# Antibody Fv design against an unannotated Actinomycetota protein

The target was an unannotated protein from an Actinomycetota bacterium, possibly a single domain of it.

Target sequence: MNADLVAAAIGGALRADSVIFLTDVDGIYRKWPDKSSIIDEISVEDLKSIENSFTDGMIPKVKAAINAIDSGAFSVRITNGTKLDAVLDALDNRGGTVVVA

Starting Fv: VH: EVQLQESGPSLVKPSQTLSLTCSVTGDSVTYHTWSWIRKFPGNKLEYMGYIYLSGSTNYHPSLKSRISITRDTSKNQYYLQLNSVTTEDTATYYCARRGGEYWGQGTSVTVSS VL: DIVLTQSPATLSVTPGDSVSLSCRASQSVGGYLHWYQQKSHESPRLLIKYASTLMSGIPSRFSGSGSGTDFTLSINSVETEDFGMYFCQQTKNKPKTFGGGTKLEIK

Structure prediction before any mutation:
């Protein structure tokens, strides 16, 4: 099991309608490593429609976000679990990429 | 720095098509979801629709029959086309990046004979 | 469509007053309610996202609270640059909708 997914699954079980995924990147990059390509916010509908355009390390993060929404979450935030400020920001609904149902 | 700038005509005659351009700098139009919003006289805001990263669109139901949002990735621009305008379409039109943090300065459009 | 009703329509105050602006949703929007400021001849500026998250660069005198259907934007000690229009927006349900706005004006 991916360690990123295990941490997020525990967080998701504690929140009724939102999930935080702690990963090794600052968010979902449209084009790695261009920081301007980090997606601020995206609907799950749009993310599904471009799912096959992602490569490498983004693929598992995209799939995990889609699965969380399909399993009942209204929103999923993807952020960098190795950075304390990013984790604290995520708990305050800031930073990373937000996928919305 | 992300910057958005609307351009297009300030006066359009009824029954014609309103066409606006949003020019994006400091970002790629293919990296985000982009929207059009308008503000009517009297300060009412309406979310008109958006273009997804995929290039597909979502439109406000009241506009669906006459709105089109498209993009040109080579020019880093996206566009609004609103057909069959009436005086009720008089508004300030804004382009914006989804998430709400980045807006253009707005362009005022009057629909009048 | 989810209707957002903002009150009061106009709020006349003196700089230094503390004020609260109300936004009520016609059905629950959870925490997916956001606040914008728009001054004359400017584009809207996002102040608060997700009911209570203050955006970077926004003064700490602004705060937001509420969930579900009833939301409040508070300004502690209004400054002269705060006068203008304030709009709430919901993003829980499509179409995304805005409230009718509250005009904050100098008394």
């Amino acid at each position: 099991m991916n360690a990123d997914l295990v941490a997020a699954a525990i967080g998701g079980a504690l929140r009724a309608d939102s999930v935080i995924f702690l990963t090794d990147v600052d968010g979902i990059y449209r084009k790695w490593p261009d920081k301007s390509s980090i997606i601020d916010e995206i609907s799950v509908e749009d993310l599904k429609s471009i799912e096959n355009s992602f490569t490498d390390g983004m693929i598992p993060k995209v799939k995990a976000a889609i699965n969380a929404i399909d399993s009942g979450a209204f929103s999923v935030r993807i952020t960098n679990g190795t950075k304390l400020d990013a984790v604290l920001d995520a708990l305050d609904n800031r930073g990373g990429t937000v996928v919305v149902a | 720095e992300v910057q958005l700038q609307e351009s297009g005509p300030s006066l359009v005659k009824p029954s014609q098509t309103l066409s606006l351009t949003c020019s994006v700098t400091g970002d790629s139009v293919t990296y985000h979801t982009w929207s059009w919003i308008r503000k009517f006289p009297g300060n009412k805001l309406e979310y008109m629709g958006y273009i997804y990263l995929s290039g597909s669109t979502n439109y406000h139901p009241s506009l669906k029959s006459r709105i089109s949002i498209t993009r040109d990735t080579s020019k880093n621009q996206y566009y609004l086309q609103l057909n069959s305008v009436t005086t009720e379409d008089t508004a300030t039109y804004y382009c914006a990046r989804r998430g709400g943090e980045y807006w253009g300065q707005g362009t005022s459009v009057t629909v009048s004979s | 469509d989810i209707v957002l009703t903002q009150s009061p329509a106009t709020l006349s105050v003196t700089p230094g007053d503390s004020v609260s602006l109300s936004c009520r949703a016609s059905q629950s929007v959870g925490g997916y309610l956001h606040w914008y400021q728009q001054k004359s001849h400017e584009s809207p500026r996002l102040l608060i996202k997700y009911a209570s998250t203050l955006m970077s660069g926004i003064p700490s005198r602004f705060s937001g609270s509420g969930s579900g259907t009833d939301f409040t934007l508070s300004i502690n000690s209004v400054e002269t640059e705060d006068f203008g229009m304030y709009f709430c927006q919901q993003t829980k349900n499509k179409p995304k909708t805005f409230g009718g706005g509250t005009k904050l004006e100098i008394k």

All structures and binding effects were computed, and none was tested by experiment. Numbering is sequential along each chain, with H: marking the heavy chain, L: the light chain and no prefix the target.

## Step 1

The first mutation was K to Y at position L:92, in CDR-L3, where lysine rested against F74. It was predicted to be very harmful and was dropped. The model could no longer place the Fv reliably, so no contacts explained the loss.

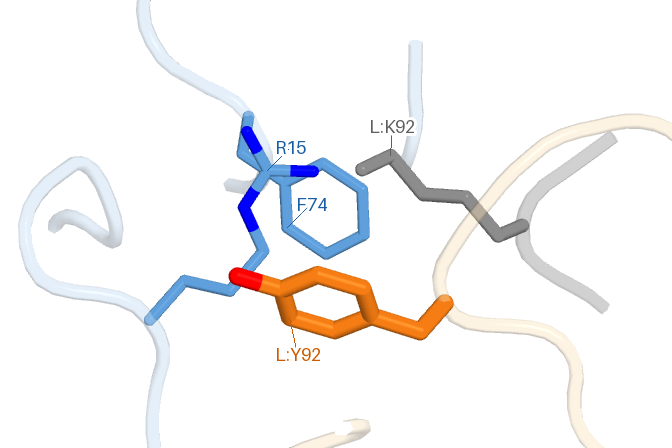
L:K92Y near R15 and F74, with the old side chain gray, the new one orange and target residues blue. The close-ups each come from a single predicted structure, whose polar contacts are dashed; the description keeps to bonds found in a majority of the models.

## Step 2

H to R at position H:32 (CDR-H1) came with R to Y at H:98 (CDR-H3). The histidine only grazed S36 and I38 through D40, while the arginine formed a salt bridge with E41.

The pair was expected to help greatly and became the parent. H:R32 hydrogen-bonded to the backbone of S36 and I38, and H:Y98 lay against E41. H:Y31 also gained a bond to D34, and H:L53 reached R30. Arginine's long reach to backbone carbonyls plausibly helped, though neither mutation was tested alone.

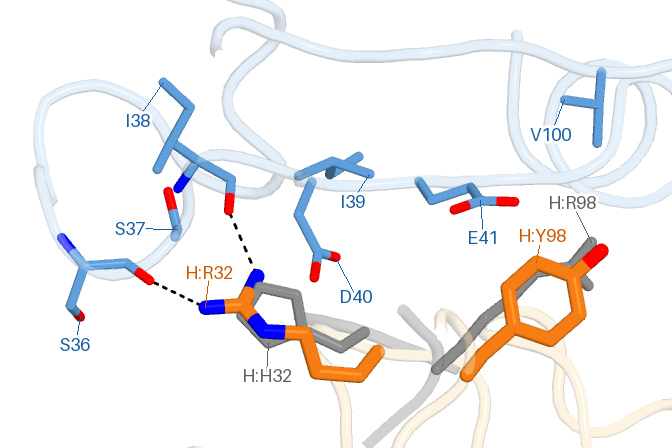
H:H32R and H:R98Y beside S36 through E41 and V100.

## Step 3

G to S at position H:99 (CDR-H3) accompanied L to R at L:54 (CDR-L2). The glycine scarcely met E41, and the leucine's backbone bonded to R94.

The result was expected to be a stronger binder, and both were kept. H:S99 hydrogen-bonded to D40, while L:R54 retained the backbone bond. The added hydroxyl may have helped, but its effect was not isolated.

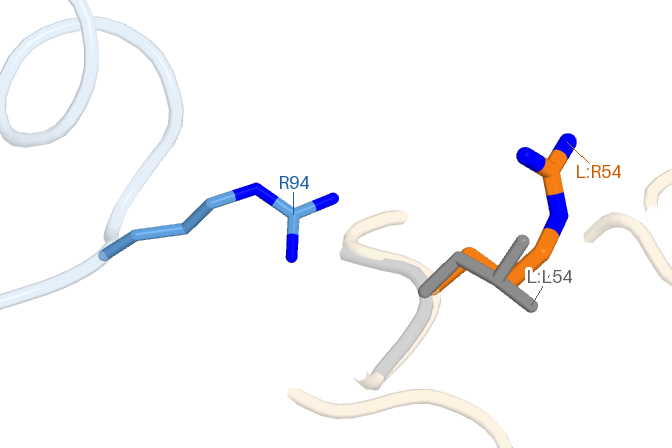
L:L54R beside R94.

## Step 4

Two CDR1 tyrosines changed: Y to R at position H:31 and Y to Q at L:32. The first lay along R30, K31, S36 and S37 and bonded to D34. The second covered F74 and bonded to S75.

By the model, this variant was far less likely to bind, and the parent stayed. The Fv adopted a different pose, with H:R31 skimming I69, G72 and A101, and L:Q32 meeting I39 and the D40 backbone. One or both rings probably anchored the original orientation.

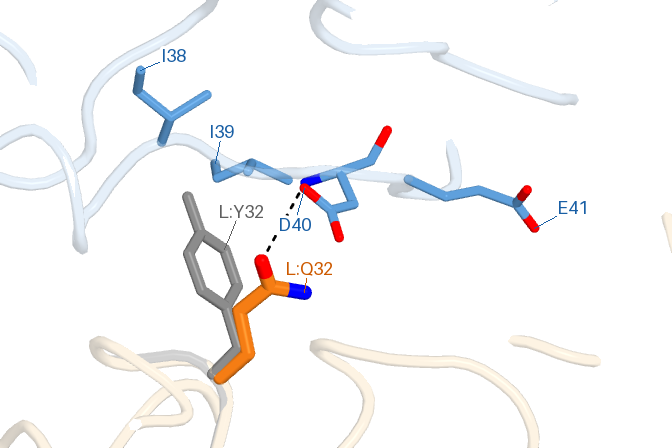
L:Y32Q near I38 through E41, with the old binder laid onto the new pose.

## Step 5

R to Y at position H:97 (CDR-H3) was paired with K to W at L:92. These residues formed salt bridges with D40 and D17, respectively, and the lysine also touched F74.

The mutations were expected to hurt and were discarded. The rings contacted D40 and F74, and H:T33 bonded to D46, but this apparently could not replace the lost charge pairing.

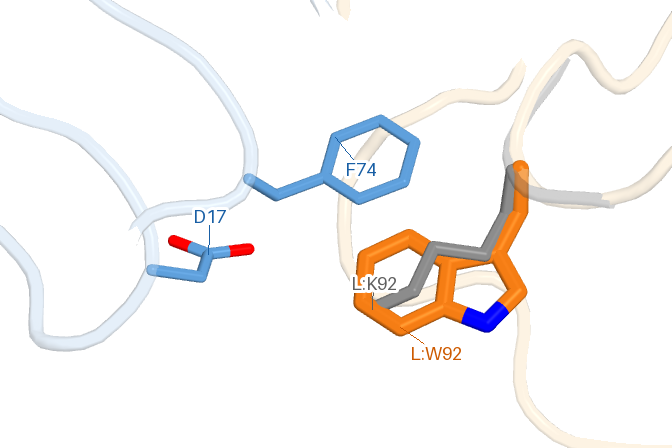
L:K92W beside D17 and F74.

## Step 6

Next came Y to G at position H:52, in CDR-H2. The tyrosine leaned on E45 and D46 and hydrogen-bonded to E45.

This was predicted to be helpful and was carried forward. Glycine hardly reached D46, but H:S56 gained a hydrogen bond to it. Removing the ring may have let the loop settle against this acidic helix.

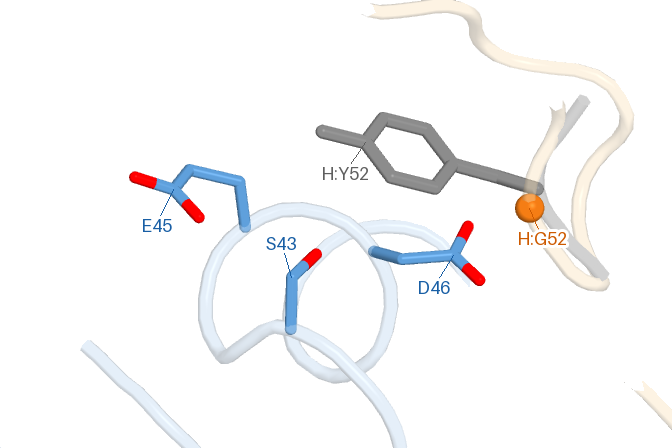
H:Y52G near S43, E45 and D46.

## Step 7

R to L at position H:32 replaced the side chain bonded to the S36 and I38 backbone. The model expected a much weaker binder, and arginine stayed. Leucine only brushed D40, and H:Y31 lost touch with S36. Since leucine's side chain cannot donate hydrogen bonds, this supported a major role for H:R32.

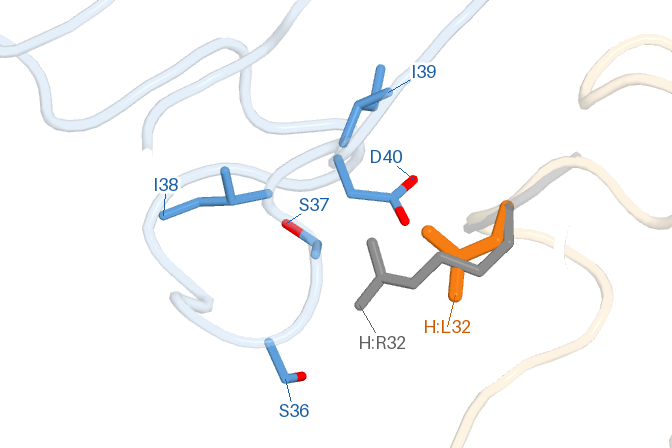
H:R32L beside S36 through D40.

## Step 8

Y to A at position L:50, in CDR-L2, removed a ring resting on N93. It was predicted to be harmful and was not kept. Alanine made little contact, and neighboring L:K49 left its salt bridge with E41 for the N93 backbone, close to the like-charged R77. That rearrangement may have caused the loss.

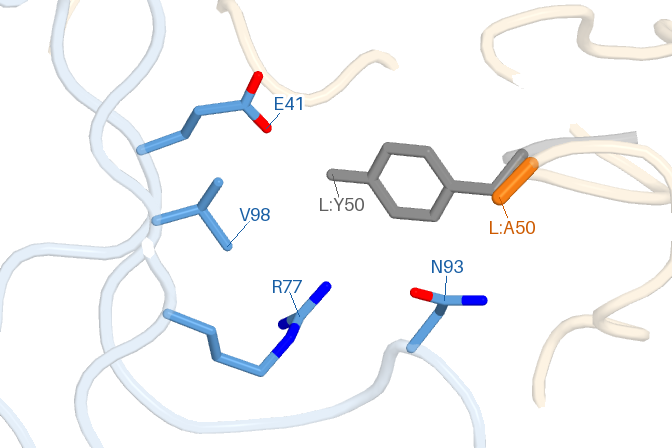
L:Y50A near E41, R77, N93 and V98.

## Step 9

S to D at position H:56 (CDR-H2) came with R to G at L:54. The serine bonded to D46, and the arginine's backbone to R94.

The pair was predicted to be harmless but no improvement, so the parent remained. H:D56 bonded to S49 instead. Glycine preserved the R94 bond, suggesting that the L:54 side chain mattered little.

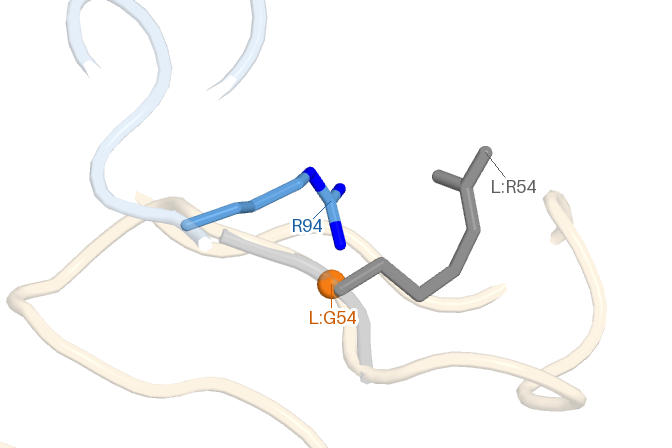
L:R54G beside R94.

## Step 10

Y to N at position L:50 and R to E at L:54 altered the CDR-L2 residues touching N93 and R94. Predicted binding was about the same, and neither was adopted.

The R94 backbone bond survived, while L:K94 lost its salt bridge with E45. Asparagine only skimmed R77 and N93, so a ring seemed dispensable in this pairing. Unlike alanine, it left the L:K49 salt bridge intact.

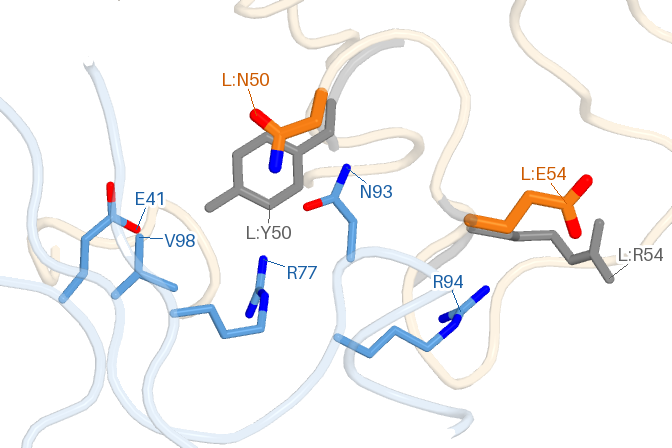
L:Y50N and L:R54E near E41, R77, N93 and R94.

## Step 11

S to R at position H:56 joined Y to F at L:50, replacing the residues that bonded to D46 and rested on N93. The model expected little difference, and the parent stood.

Phenylalanine still covered N93, now joined by L:T53, while H:R56 made only glancing contact with E45, D46 and S49. Neither original hydroxyl appeared essential, so the H:S56 bond may not fully explain step 6.

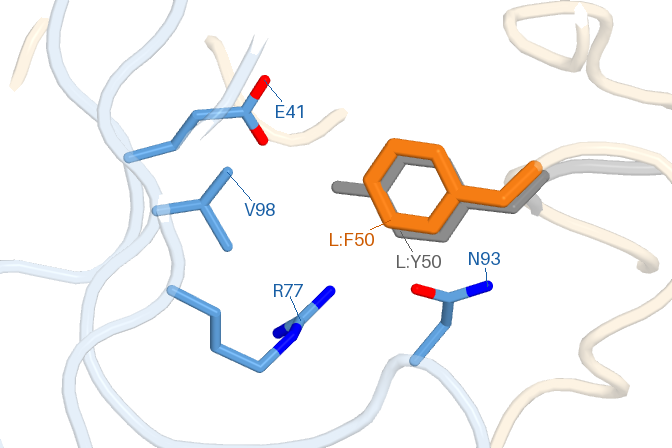
L:Y50F near E41, R77, N93 and V98.

## Step 12

In CDR-H2, G to P at position H:52 came with L to F at H:53. The glycine sat loosely by D46. The leucine nestled among R30, I39, I42 and I50, its backbone bonded to D46.

Together they were expected to hurt badly and were dropped. Proline pressed on D46 and phenylalanine occupied the leucine's site, but H:53, H:S54 and H:S56 all lost their bonds to D46. Rigidity, bulk or both probably distorted the loop.

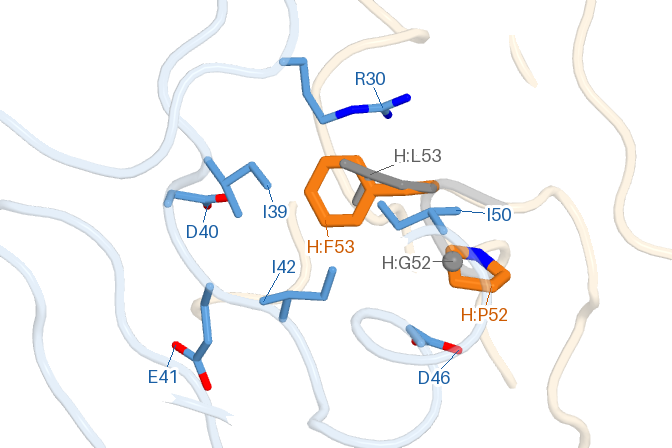
H:G52P and H:L53F near R30, I39, I42, D46 and I50.

## Step 13

L to F at position H:53, in the I39, I42 and I50 patch, was now combined with R to K at H:32, which bonded to S36 and I38. This design was expected to be a far weaker binder and was set aside.

Lysine touched D40 and kept the I38 bond but not the one to S36. Phenylalanine retained the leucine's contacts, yet H:S54 again lost its bonds to D46. That recurrence hinted at crowding by the ring, although lysine may also have contributed.

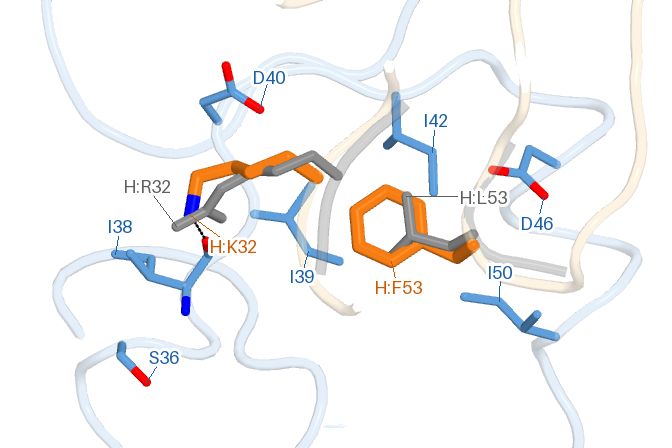
H:R32K and H:L53F near S36, I38, I42, D46 and I50.

## Step 14

Y to T at position H:98 shortened a side chain lying against E41 and V100. It was predicted to be neutral and was not retained. Threonine scarcely reached E41, and the salt bridge from L:K94 to E45 disappeared, suggesting that neither it nor the ring contributed much.

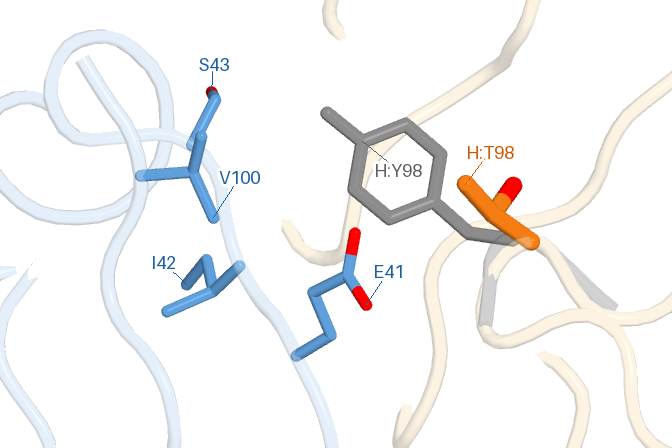
H:Y98T near E41, I42, S43 and V100.

## Step 15

The same tyrosine over E41 and V100 was mutated again, Y to I at position H:98. Expected binding hardly changed, and tyrosine stayed. Isoleucine contacted E41, while the L:K94 salt bridge and the H:S99 bond to D40 were lost. This cast doubt on that bond as the explanation for step 3.

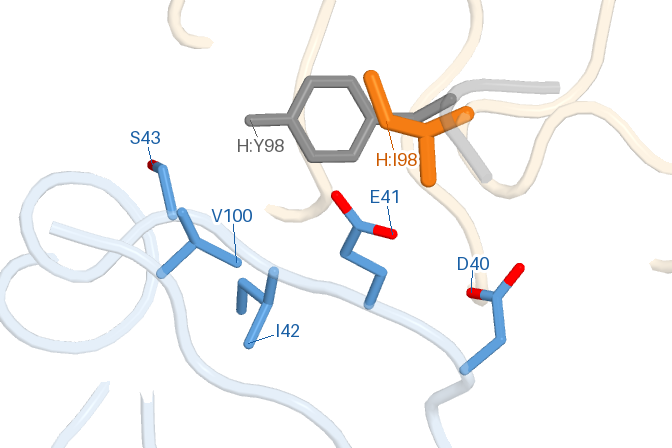
H:Y98I near D40 through S43 and V100.

## Step 16

Y to E at position H:31 accompanied S to I at H:54 (CDR-H2). The tyrosine spanned R30, K31, S36 and S37, and the serine bonded to D46 and S49.

The pair was predicted to be very harmful and was discarded. Glutamate only grazed R30 and S37, and isoleucine traded the serine's bonds for contact with I50. H:R32 lost its S36 bond, and H:L53 its hold on D46 and I50, so both loops appeared to loosen.

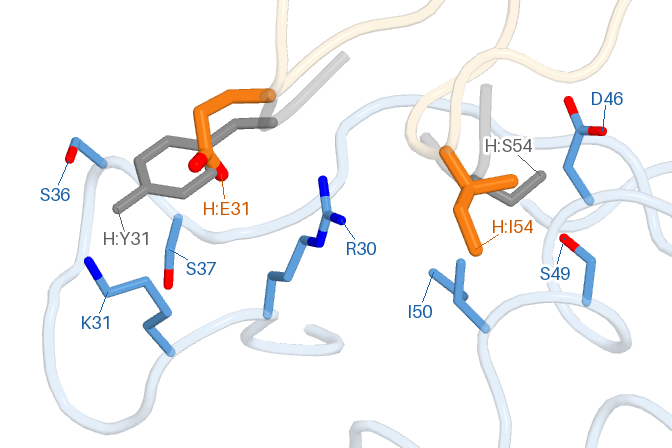
H:Y31E and H:S54I near R30, K31, S37, D46, S49 and I50.

## Step 17

S to Y at position H:54 came with Y to H at L:32. The serine bonded to D46 and S49, while the tyrosine lay against D17, F74 and S75, bonding to the last.

The model made binding much less likely, and the parent was retained. H:Y54 contacted only I50, and L:H32 only F74. Lost hydrogen bonds at either site could have been responsible.

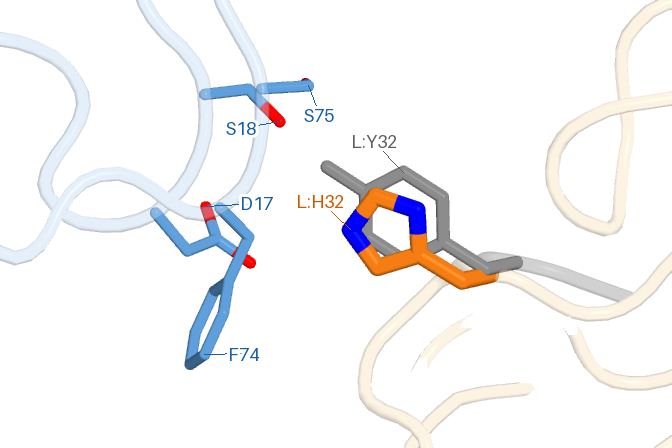
L:Y32H near D17, S18, F74 and S75.

## Step 18

L to N at position H:53 changed the side chain set among R30, I39, I42 and I50. It was expected to hurt and was not kept. Asparagine preserved the D46 backbone bond and touched I42 and I50, but lost R30 and I39. A polar amide probably suited this largely hydrophobic patch less well.

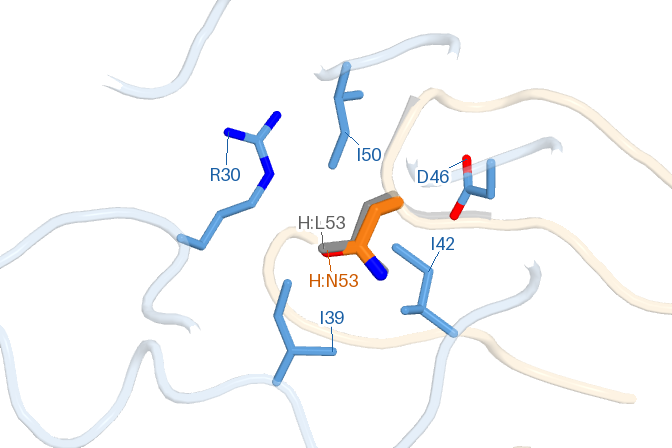
H:L53N near R30, I39, I42, D46 and I50.

## Best design and target preferences

The best design came from step 6 and was expected to be a much stronger binder than the start, with a confidently modeled interface. It carried H:R32, H:G52, H:Y98, H:S99 and L:R54.

Final Fv: VH: EVQLQESGPSLVKPSQTLSLTCSVTGDSVTYRTWSWIRKFPGNKLEYMGYIGLSGSTNYHPSLKSRISITRDTSKNQYYLQLNSVTTEDTATYYCARYSGEYWGQGTSVTVSS VL: DIVLTQSPATLSVTPGDSVSLSCRASQSVGGYLHWYQQKSHESPRLLIKYASTRMSGIPSRFSGSGSGTDFTLSINSVETEDFGMYFCQQTKNKPKTFGGGTKLEIK

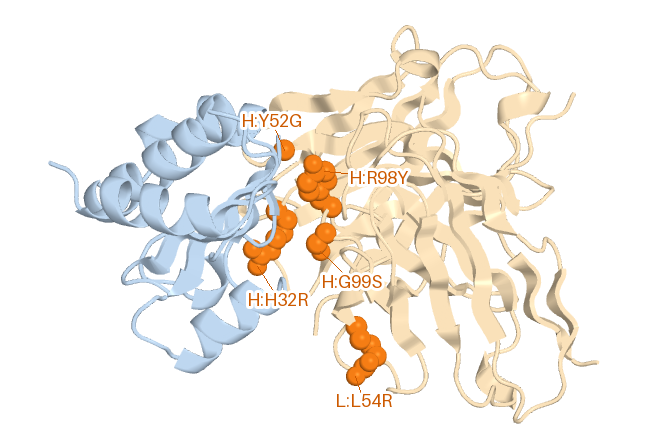
The final complex, with the target pale blue, the binder pale orange and side chains that differ from the start as orange spheres.

The predictions most clearly favored arginine at H:32 for the S36 and I38 backbone, leucine at H:53 for the I39, I42 and I50 patch, and glycine over tyrosine at H:52. Paired mutations also supported a small polar serine at H:54 for D46 and S49, tyrosines at H:31 and L:32 for the R30 and F74 surfaces, and arginine at H:97 for D40.

H:56, H:98 and L:54 appeared tolerant, and L:50 accepted phenylalanine or asparagine in paired mutations. The predictions argued against alanine at L:50, aromatics replacing L:K92, and added bulk or rigidity from H:52 through H:54 that disrupted bonding to D46.